Nanobody mutations at a helix and loop surface of an Aeromonas LuxR family regulator

This site asked a binder to cover nonpolar side chains spread over a helix, strands and loops, while accommodating the polar side chains and backbone groups among them. The target was a LuxR family transcriptional regulator from Aeromonas, possibly just one domain of it, and the binder was a nanobody. Binding was never measured; all structures and effects described here came from a structure prediction model.

Target sequence: MRTIEFYLNNPIIEHDPGVLLVKDLHHRFIASNARFEDYSGIPPRELVGLTEHDMPWKDMADIYISYENDIISGLTYNIIAPLHGIKKVTMATQTKIIFDSHGIPAGTVSTSVPCDLNILDFTQITSGAPHGYSDLTKKESLILFLILKGKTRKDISEIADISNSSYDFHVRHIKQKIGAKTTAEIIPKAQQLGIDANVSIVIKLSG

Starting nanobody: QVQLQESGGGLVQAGGSLRLSCAASGNPSSLILLGWYRQAPGKEREFVAAINRGGQTFYADSVKGRFTISRDNAKNTVYLQMNSLKPEDTAVYYCASLVSSYWGQGTQVTVSS

A model of the two together, with the target as the first chain:
Amino acid sequence: MRTIEFYLNNPIIEHDPGVLLVKDLHHRFIASNARFEDYSGIPPRELVGLTEHDMPWKDMADIYISYENDIISGLTYNIIAPLHGIKKVTMATQTKIIFDSHGIPAGTVSTSVPCDLNILDFTQITSGAPHGYSDLTKKESLILFLILKGKTRKDISEIADISNSSYDFHVRHIKQKIGAKTTAEIIPKAQQLGIDANVSIVIKLSG
Amino acid sequence: QVQLQESGGGLVQAGGSLRLSCAASGNPSSLILLGWYRQAPGKEREFVAAINRGGQTFYADSVKGRFTISRDNAKNTVYLQMNSLKPEDTAVYYCASLVSSYWGQGTQVTVSS
């Protein structure tokens, strides 16, 4: 693993198929590659010193900062989260502690790739609730997420490891909580509330 | 807002031992990576040791094998056990929150030859 000094001297990262970001312990950007510019609209040299609060997705900044602090605290897990920049995309992100040349924790390094949600192990999803809408339980959030992805009642019951009657119970509660009178209204109501499977869900995968 | 209160400094002869304590309080995110820096007269402040909430430890080369950092998460207290002390360990020792760049008032450690 390269130390933080390498990236301080080389804020433009080359030859990376995904997004690559380096930040210090204060969550300031140190280095990035062109793939990040594709979403942020900010060239790597101009990114230096900025934070997530300076990004087009600033309303999500605290979520990314909290994740980085968890990694610094010694936790290990990946996230799947929307990136609402110049392009709207869902990213799977891995983050590790980066050290200085003396072996002292000095920040984080993150790698992100576009995520195909159809290949996820949904049994590891711990949260599907979007930022700013928290009335749903974890099971309800999972079921709503799968409804938004176009899965059928039968598929969702099997994925969530629940009975068809338990599915119906959760859907009834989802409808009540989002204000949908019918199951057909679930998707448009979720969109009206800003709940969208591709852009509004922060998913924490257990490591 | 972080508060860091050091204790346990003092005078000790070379080869001796001393244990520093740091009582920490504040925003939980400010307490995830705590440690110790030291500053001798006329010198720059230097890193000594750090420990994260998960218990991973990090040491400066000059203290490895002699110093041990630990923490009690229930009390939010960090300890630095200093063994085989040398005169060059003489300094003011500061408890620090590395994530928030806060440190306490410091405690004096003096190692006589």

Residues are numbered sequentially along each chain, not by an antibody scheme. In the starting design, CDR1 lay against the target's helix at Asn69, Ile72 and Ser73, and also reached its Leu25 and Pro105. CDR2 hydrogen-bonded to the backbone of that helix and touched target Phe99 and Pro105. CDR3 hydrogen-bonded to target His26, and the nanobody's framework Phe47 rested on target Ile104. Every mutation was made in the nanobody, on the best design so far, called the current lead. The starting design held that place first.

Phe58→Glu, in CDR2, sharply reduced predicted binding. The phenyl ring had rested on the target's Phe99 and Pro105, and without it the model could not place the nanobody with confidence. A carboxylate is costly to strip of water and probably made a poor partner for two nonpolar rings.

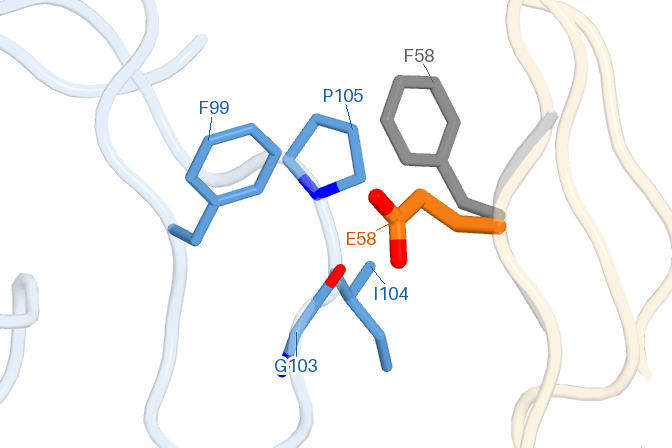
Phe58→Glu laid onto the earlier pose near target Phe99, Ile104 and Pro105, with the old side chain gray, the new one orange and target residues blue. The close-ups each come from a single predicted structure, whose polar contacts are dashed; only those that persist from model to model count as bonds in the text.

The mutant combining Leu33→Phe, Arg53→Gln and Ser100→Arg was less likely to bind, by the model. Leu33 had sat against target Leu25, Ile72 and Pro105, Arg53 had leaned on Ser73, and Ser100 had only grazed His26. No reliable pose emerged. Crowding by the new ring at 33 was plausible, but could not be separated from the other two changes.

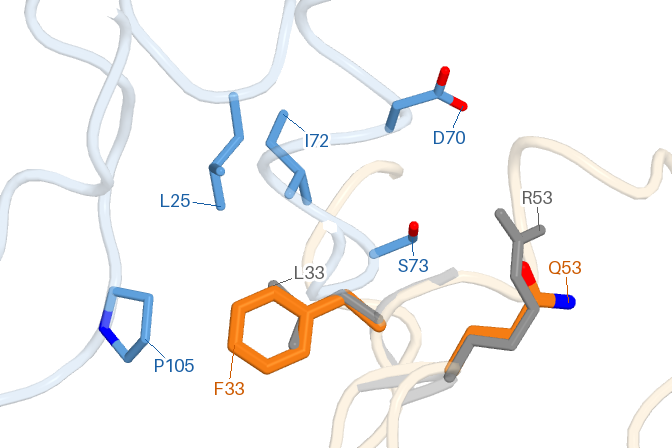
Leu33→Phe and Arg53→Gln with target Leu25, Ile72, Ser73 and Pro105.

Leu33→Asp, Gly54→Tyr and Leu98→His together also reduced predicted binding, and left the placement uncertain. Aspartate put a charge where leucine had met three nonpolar target residues. Tyrosine added a large ring where the glycine backbone had hydrogen-bonded to that of target Ser73. Either could have been costly, whereas Leu98 had made only faint contact with the target.

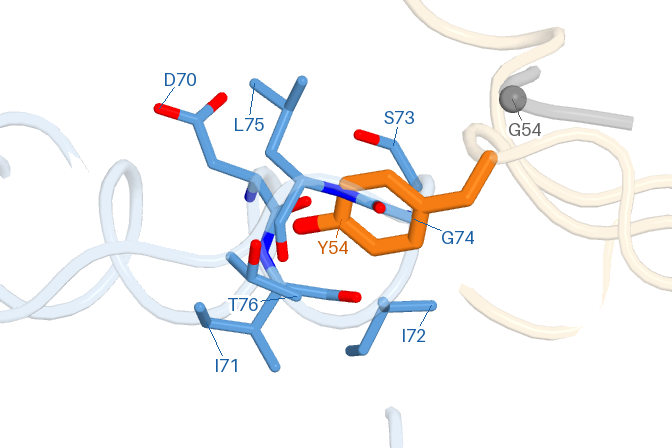
Gly54→Tyr laid onto the earlier pose beside target Ile72, Ser73, Gly74 and Leu75.

With Ile32→Leu and Leu98→Glu, predicted binding fell. Ile32 had touched target Asn69, Ile72 and Ser73, but leucine kept only Asn69, and Glu98 just brushed Leu25. The nanobody's unchanged Leu33 also lost its hold on target Leu25 and Ile72. CDR1 seemed to have loosened from the nonpolar patch, through the different branching at 32, the new charge at 98, or both.

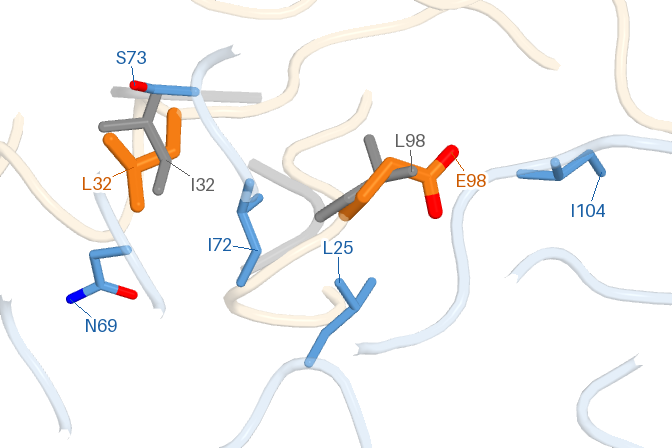
Ile32→Leu and Leu98→Glu with target Leu25, Asn69, Ile72 and Ser73.

Gly54→Asp, Phe58→Asp and Ser100→Ala gave a mutant that was far less likely to bind, by the model. No dependable pose was found. An acid had again replaced the ring covering target Phe99 and Pro105, which may have been enough, given the glutamate result. The changes beside target Ser73 and His26 could not be judged separately.

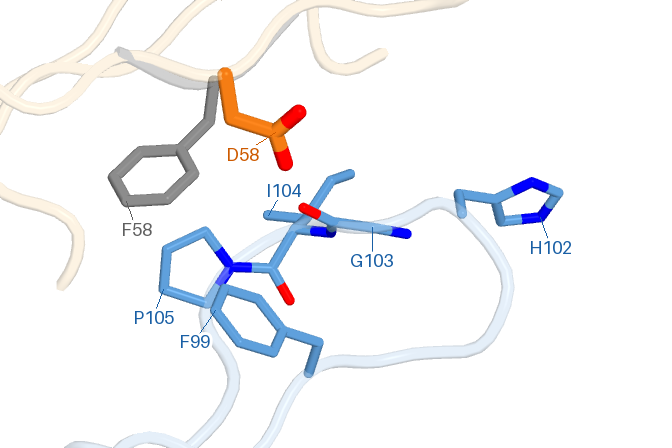
Phe58→Asp laid onto the earlier pose near target Phe99, Ile104 and Pro105.

Leu33→Tyr alone caused a large drop in predicted binding. Leucine had fitted among the target's Leu25, Ile72 and Pro105, whereas the tyrosine mutant had no well-defined pose. That space probably could not take a long, rigid ring with a hydroxyl at its tip.

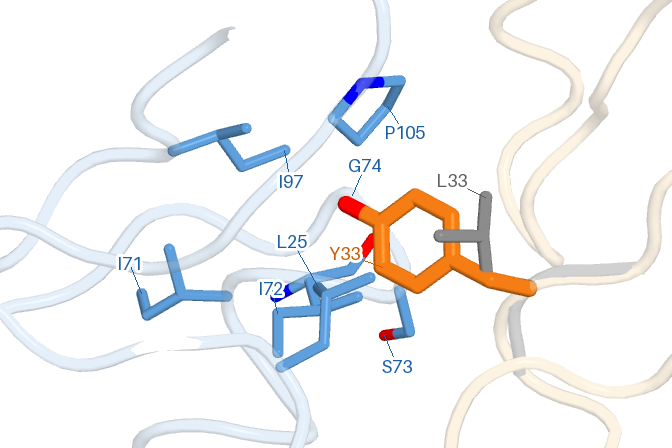
Leu33→Tyr laid onto the earlier pose among target Leu25, Ile72 and Pro105.

Ser29→Asn, Leu33→Ile and Gly54→Val left predicted binding essentially unchanged. Ile33 kept target Ile72 and Pro105 but lost Leu25. Val54 retained the backbone bond to Ser73 and added packing on Ser73, Gly74 and Leu75, while the nanobody's Asn52 lost its hydrogen bond to the target's Ile72 backbone. Asn29, like serine, hardly reached target Asn69. Gains and losses may have cancelled, and the starting design remained the current lead.

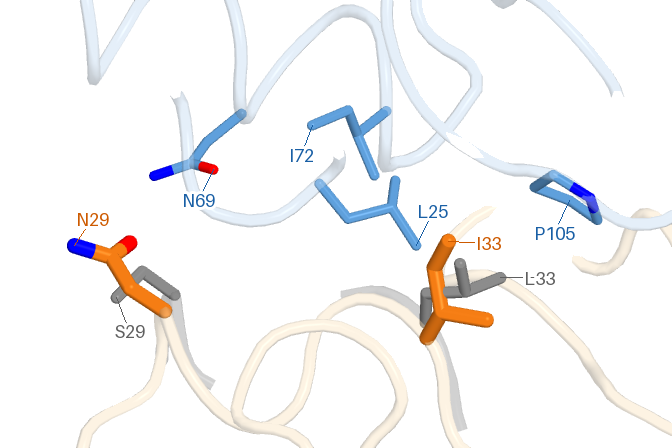
Leu33→Ile and Ser29→Asn with target Leu25, Asn69, Ile72 and Pro105.

Ile32→Pro with Leu98→Met improved predicted binding, and this mutant became the current lead. Proline kept the contacts with target Asn69, Ile72 and Ser73. Methionine settled against target Leu25, which leucine had only skimmed, and the nanobody's Val99 gained packing on Ile72. Proline may have steadied CDR1 while the flexible methionine extended the nonpolar contact, but neither was tested alone.

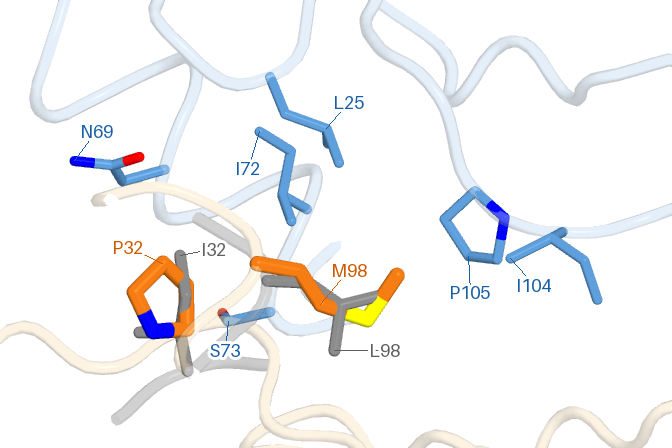
Ile32→Pro and Leu98→Met with target Leu25, Asn69, Ile72 and Ser73.

Pro32→Gln and Tyr59→Phe made the nanobody less likely to bind, by the model. Glutamine still met the target's polar Asn69 and Ser73 but lost Ile72, and position 59 gave up a marginal contact with target Ile104. As with Leu32, a poorer result accompanied the loss of Ile72, suggesting that position 32 needed to cover that side chain.

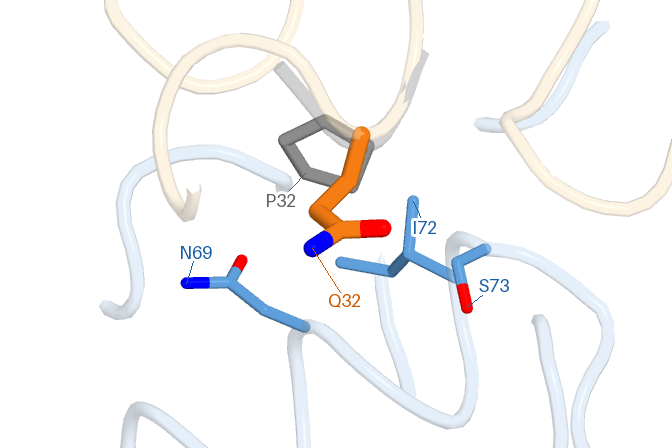
Pro32→Gln with target Asn69, Ile72 and Ser73.

For Arg53→Ser with Val99→Ile, predicted binding was greatly reduced. The short serine scarcely reached target Ser73, where arginine had packed. Ile99 touched target Leu25 and Asn69 in addition to Ile72, and its backbone hydrogen-bonded to His26. The wider contact did not rescue the mutant, and the contacts left it unclear whether the lost arginine or the extra bulk was responsible.

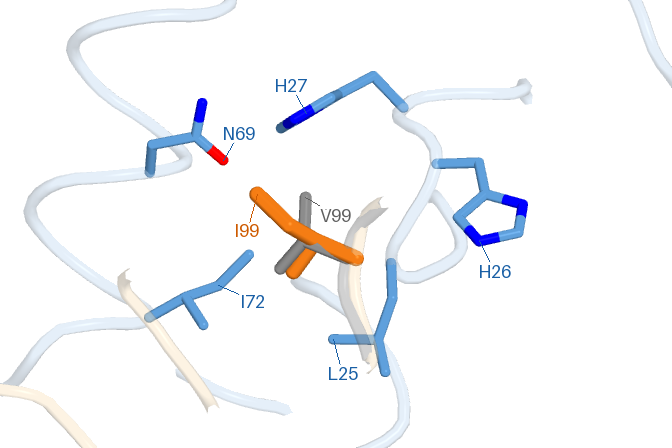
Val99→Ile with target Leu25, His26, Asn69 and Ile72.

The single mutation Phe58→His lowered predicted binding. Histidine still lay on target Phe99 and Pro105, but CDR2 changed its bonding to the helix: Arg53 gained a backbone bond to target Ser73, while Asn52 lost its bond to Ile72. A smaller, more polar ring probably covered this nonpolar patch less well.

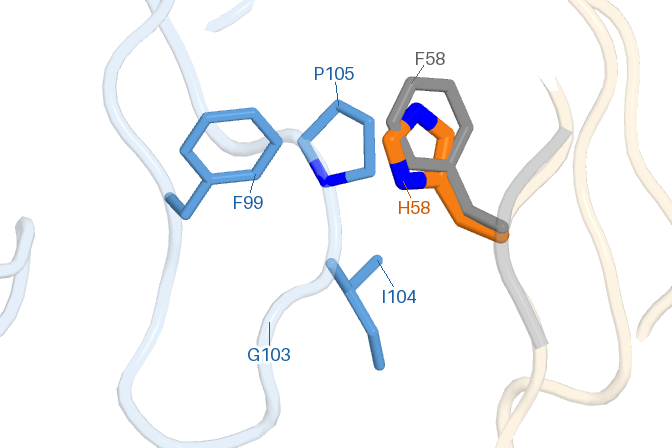
Phe58→His with target Phe99, Ile104 and Pro105.

Ser100→Asp, in CDR3, made the nanobody far more likely to bind, by the model, and was carried forward into the current lead. Serine had been in faint contact with target His26, and aspartate had no consistent target contact at all. The contacts therefore did not explain the gain. An effect on loop shape or longer-range electrostatics was possible.

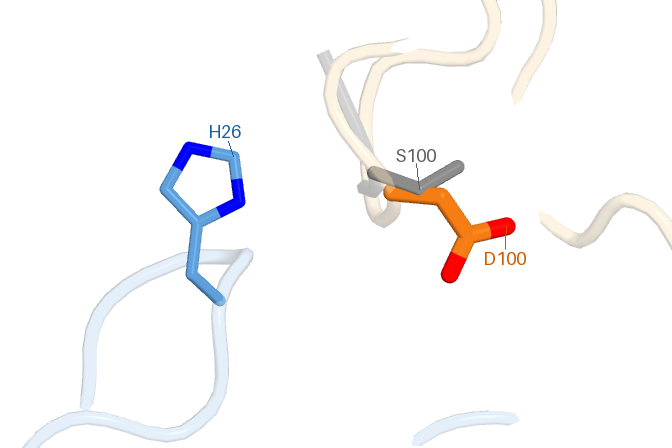
Ser100→Asp with target His26.

Predicted binding improved with Gly54→Ala, Phe58→Trp and Ser101→Gly, and all three entered the current lead. Alanine kept the backbone bond to target Ser73 and added packing on Gly74. Tryptophan laid a broader ring on target Phe99 and Pro105. Gly101 gave up serine's hydrogen bond to target His26, while the nanobody's Val99 gained contact with His27. Added packing may have outweighed the lost bond, though no one mutation could be credited.

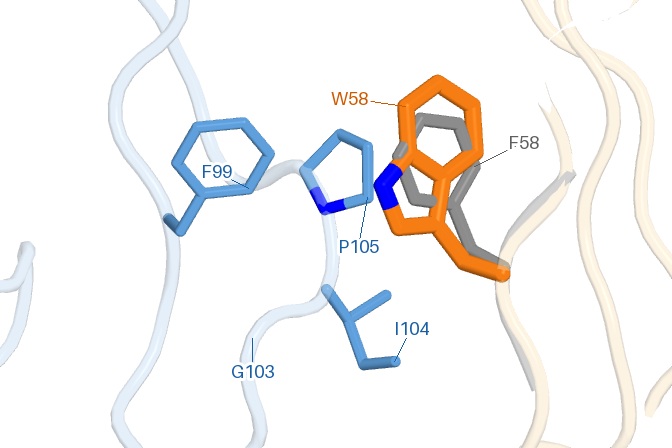
Phe58→Trp with target Phe99, Ile104 and Pro105.

Leu33→Trp with Arg53→Asn reduced predicted binding severely. The model no longer settled on a pose. As with phenylalanine and tyrosine, a ring at 33 probably overfilled the space among target Leu25, Ile72 and Pro105, although replacing the arginine that lay on Ser73 may have contributed.

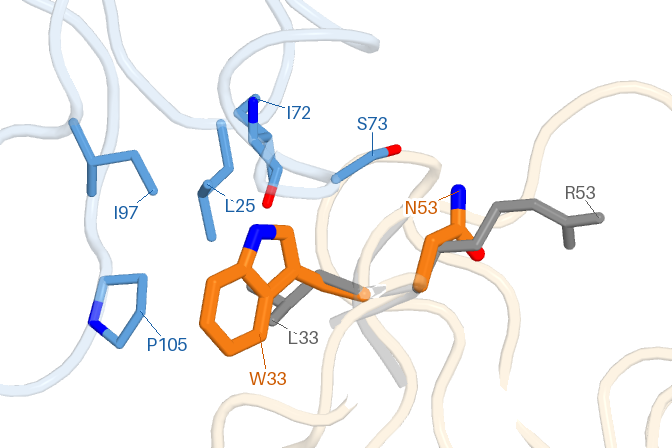
Leu33→Trp and Arg53→Asn laid onto the earlier pose near target Leu25, Ile72, Ser73 and Pro105.

The combination of Pro32→Tyr, Asn52→His and Trp58→Phe was much less likely to bind, by the model, and had no trustworthy pose. Tyrosine added bulk against the target's helix, and histidine replaced the asparagine that had bonded to the Ile72 backbone. Phenylalanine at 58 had served in earlier leads, so the changes at 32 and 52 were the likelier causes.

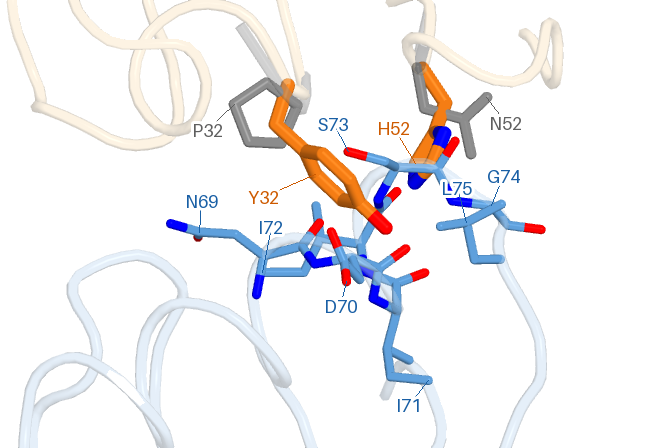
Pro32→Tyr and Asn52→His laid onto the earlier pose beside target Asn69, Ile72 and Ser73.

The best design overall carried Ile32→Pro, Gly54→Ala, Phe58→Trp, Leu98→Met, Ser100→Asp and Ser101→Gly. Its predicted binding was greatly improved over the start, and its interface was modelled with confidence.

Final nanobody: QVQLQESGGGLVQAGGSLRLSCAASGNPSSLPLLGWYRQAPGKEREFVAAINRAGQTWYADSVKGRFTISRDNAKNTVYLQMNSLKPEDTAVYYCASMVDGYWGQGTQVTVSS

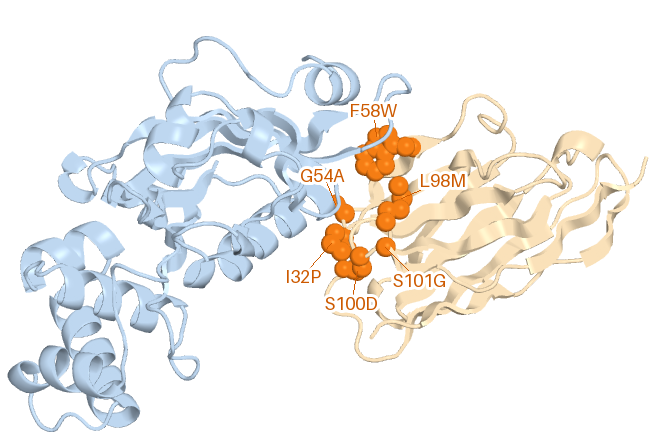
The whole final complex, with the target pale blue, the nanobody pale orange and side chains that differ from the start as orange spheres.

The predictions favored closely fitted nonpolar side chains at the center of this interface. Nanobody position 33 suited leucine against target Leu25, Ile72 and Pro105, with isoleucine tolerated in one combination. Position 58 suited phenylalanine or tryptophan over target Phe99 and Pro105, and framework Phe47, never varied, covered Ile104. Along the target's helix, the favored arrangement was a compact Pro32 reaching Ile72, Asn52 bonding to the backbone, Arg53 lying on Ser73, and a small residue at 54 keeping its backbone bond to Ser73. In CDR3, it was Met98 on target Leu25, Val99 against His27 and Ile72 with a backbone bond to His26, and Asp100, the only mutation shown to help on its own.

The predictions argued against aromatic rings at 33 and against acidic or polar replacements at 58. On weaker evidence from combined mutations, they also disfavored charge at 33, 54 or 98, large rings at 32, 52 or 54, side chains at 32 that missed target Ile72, and replacing Arg53.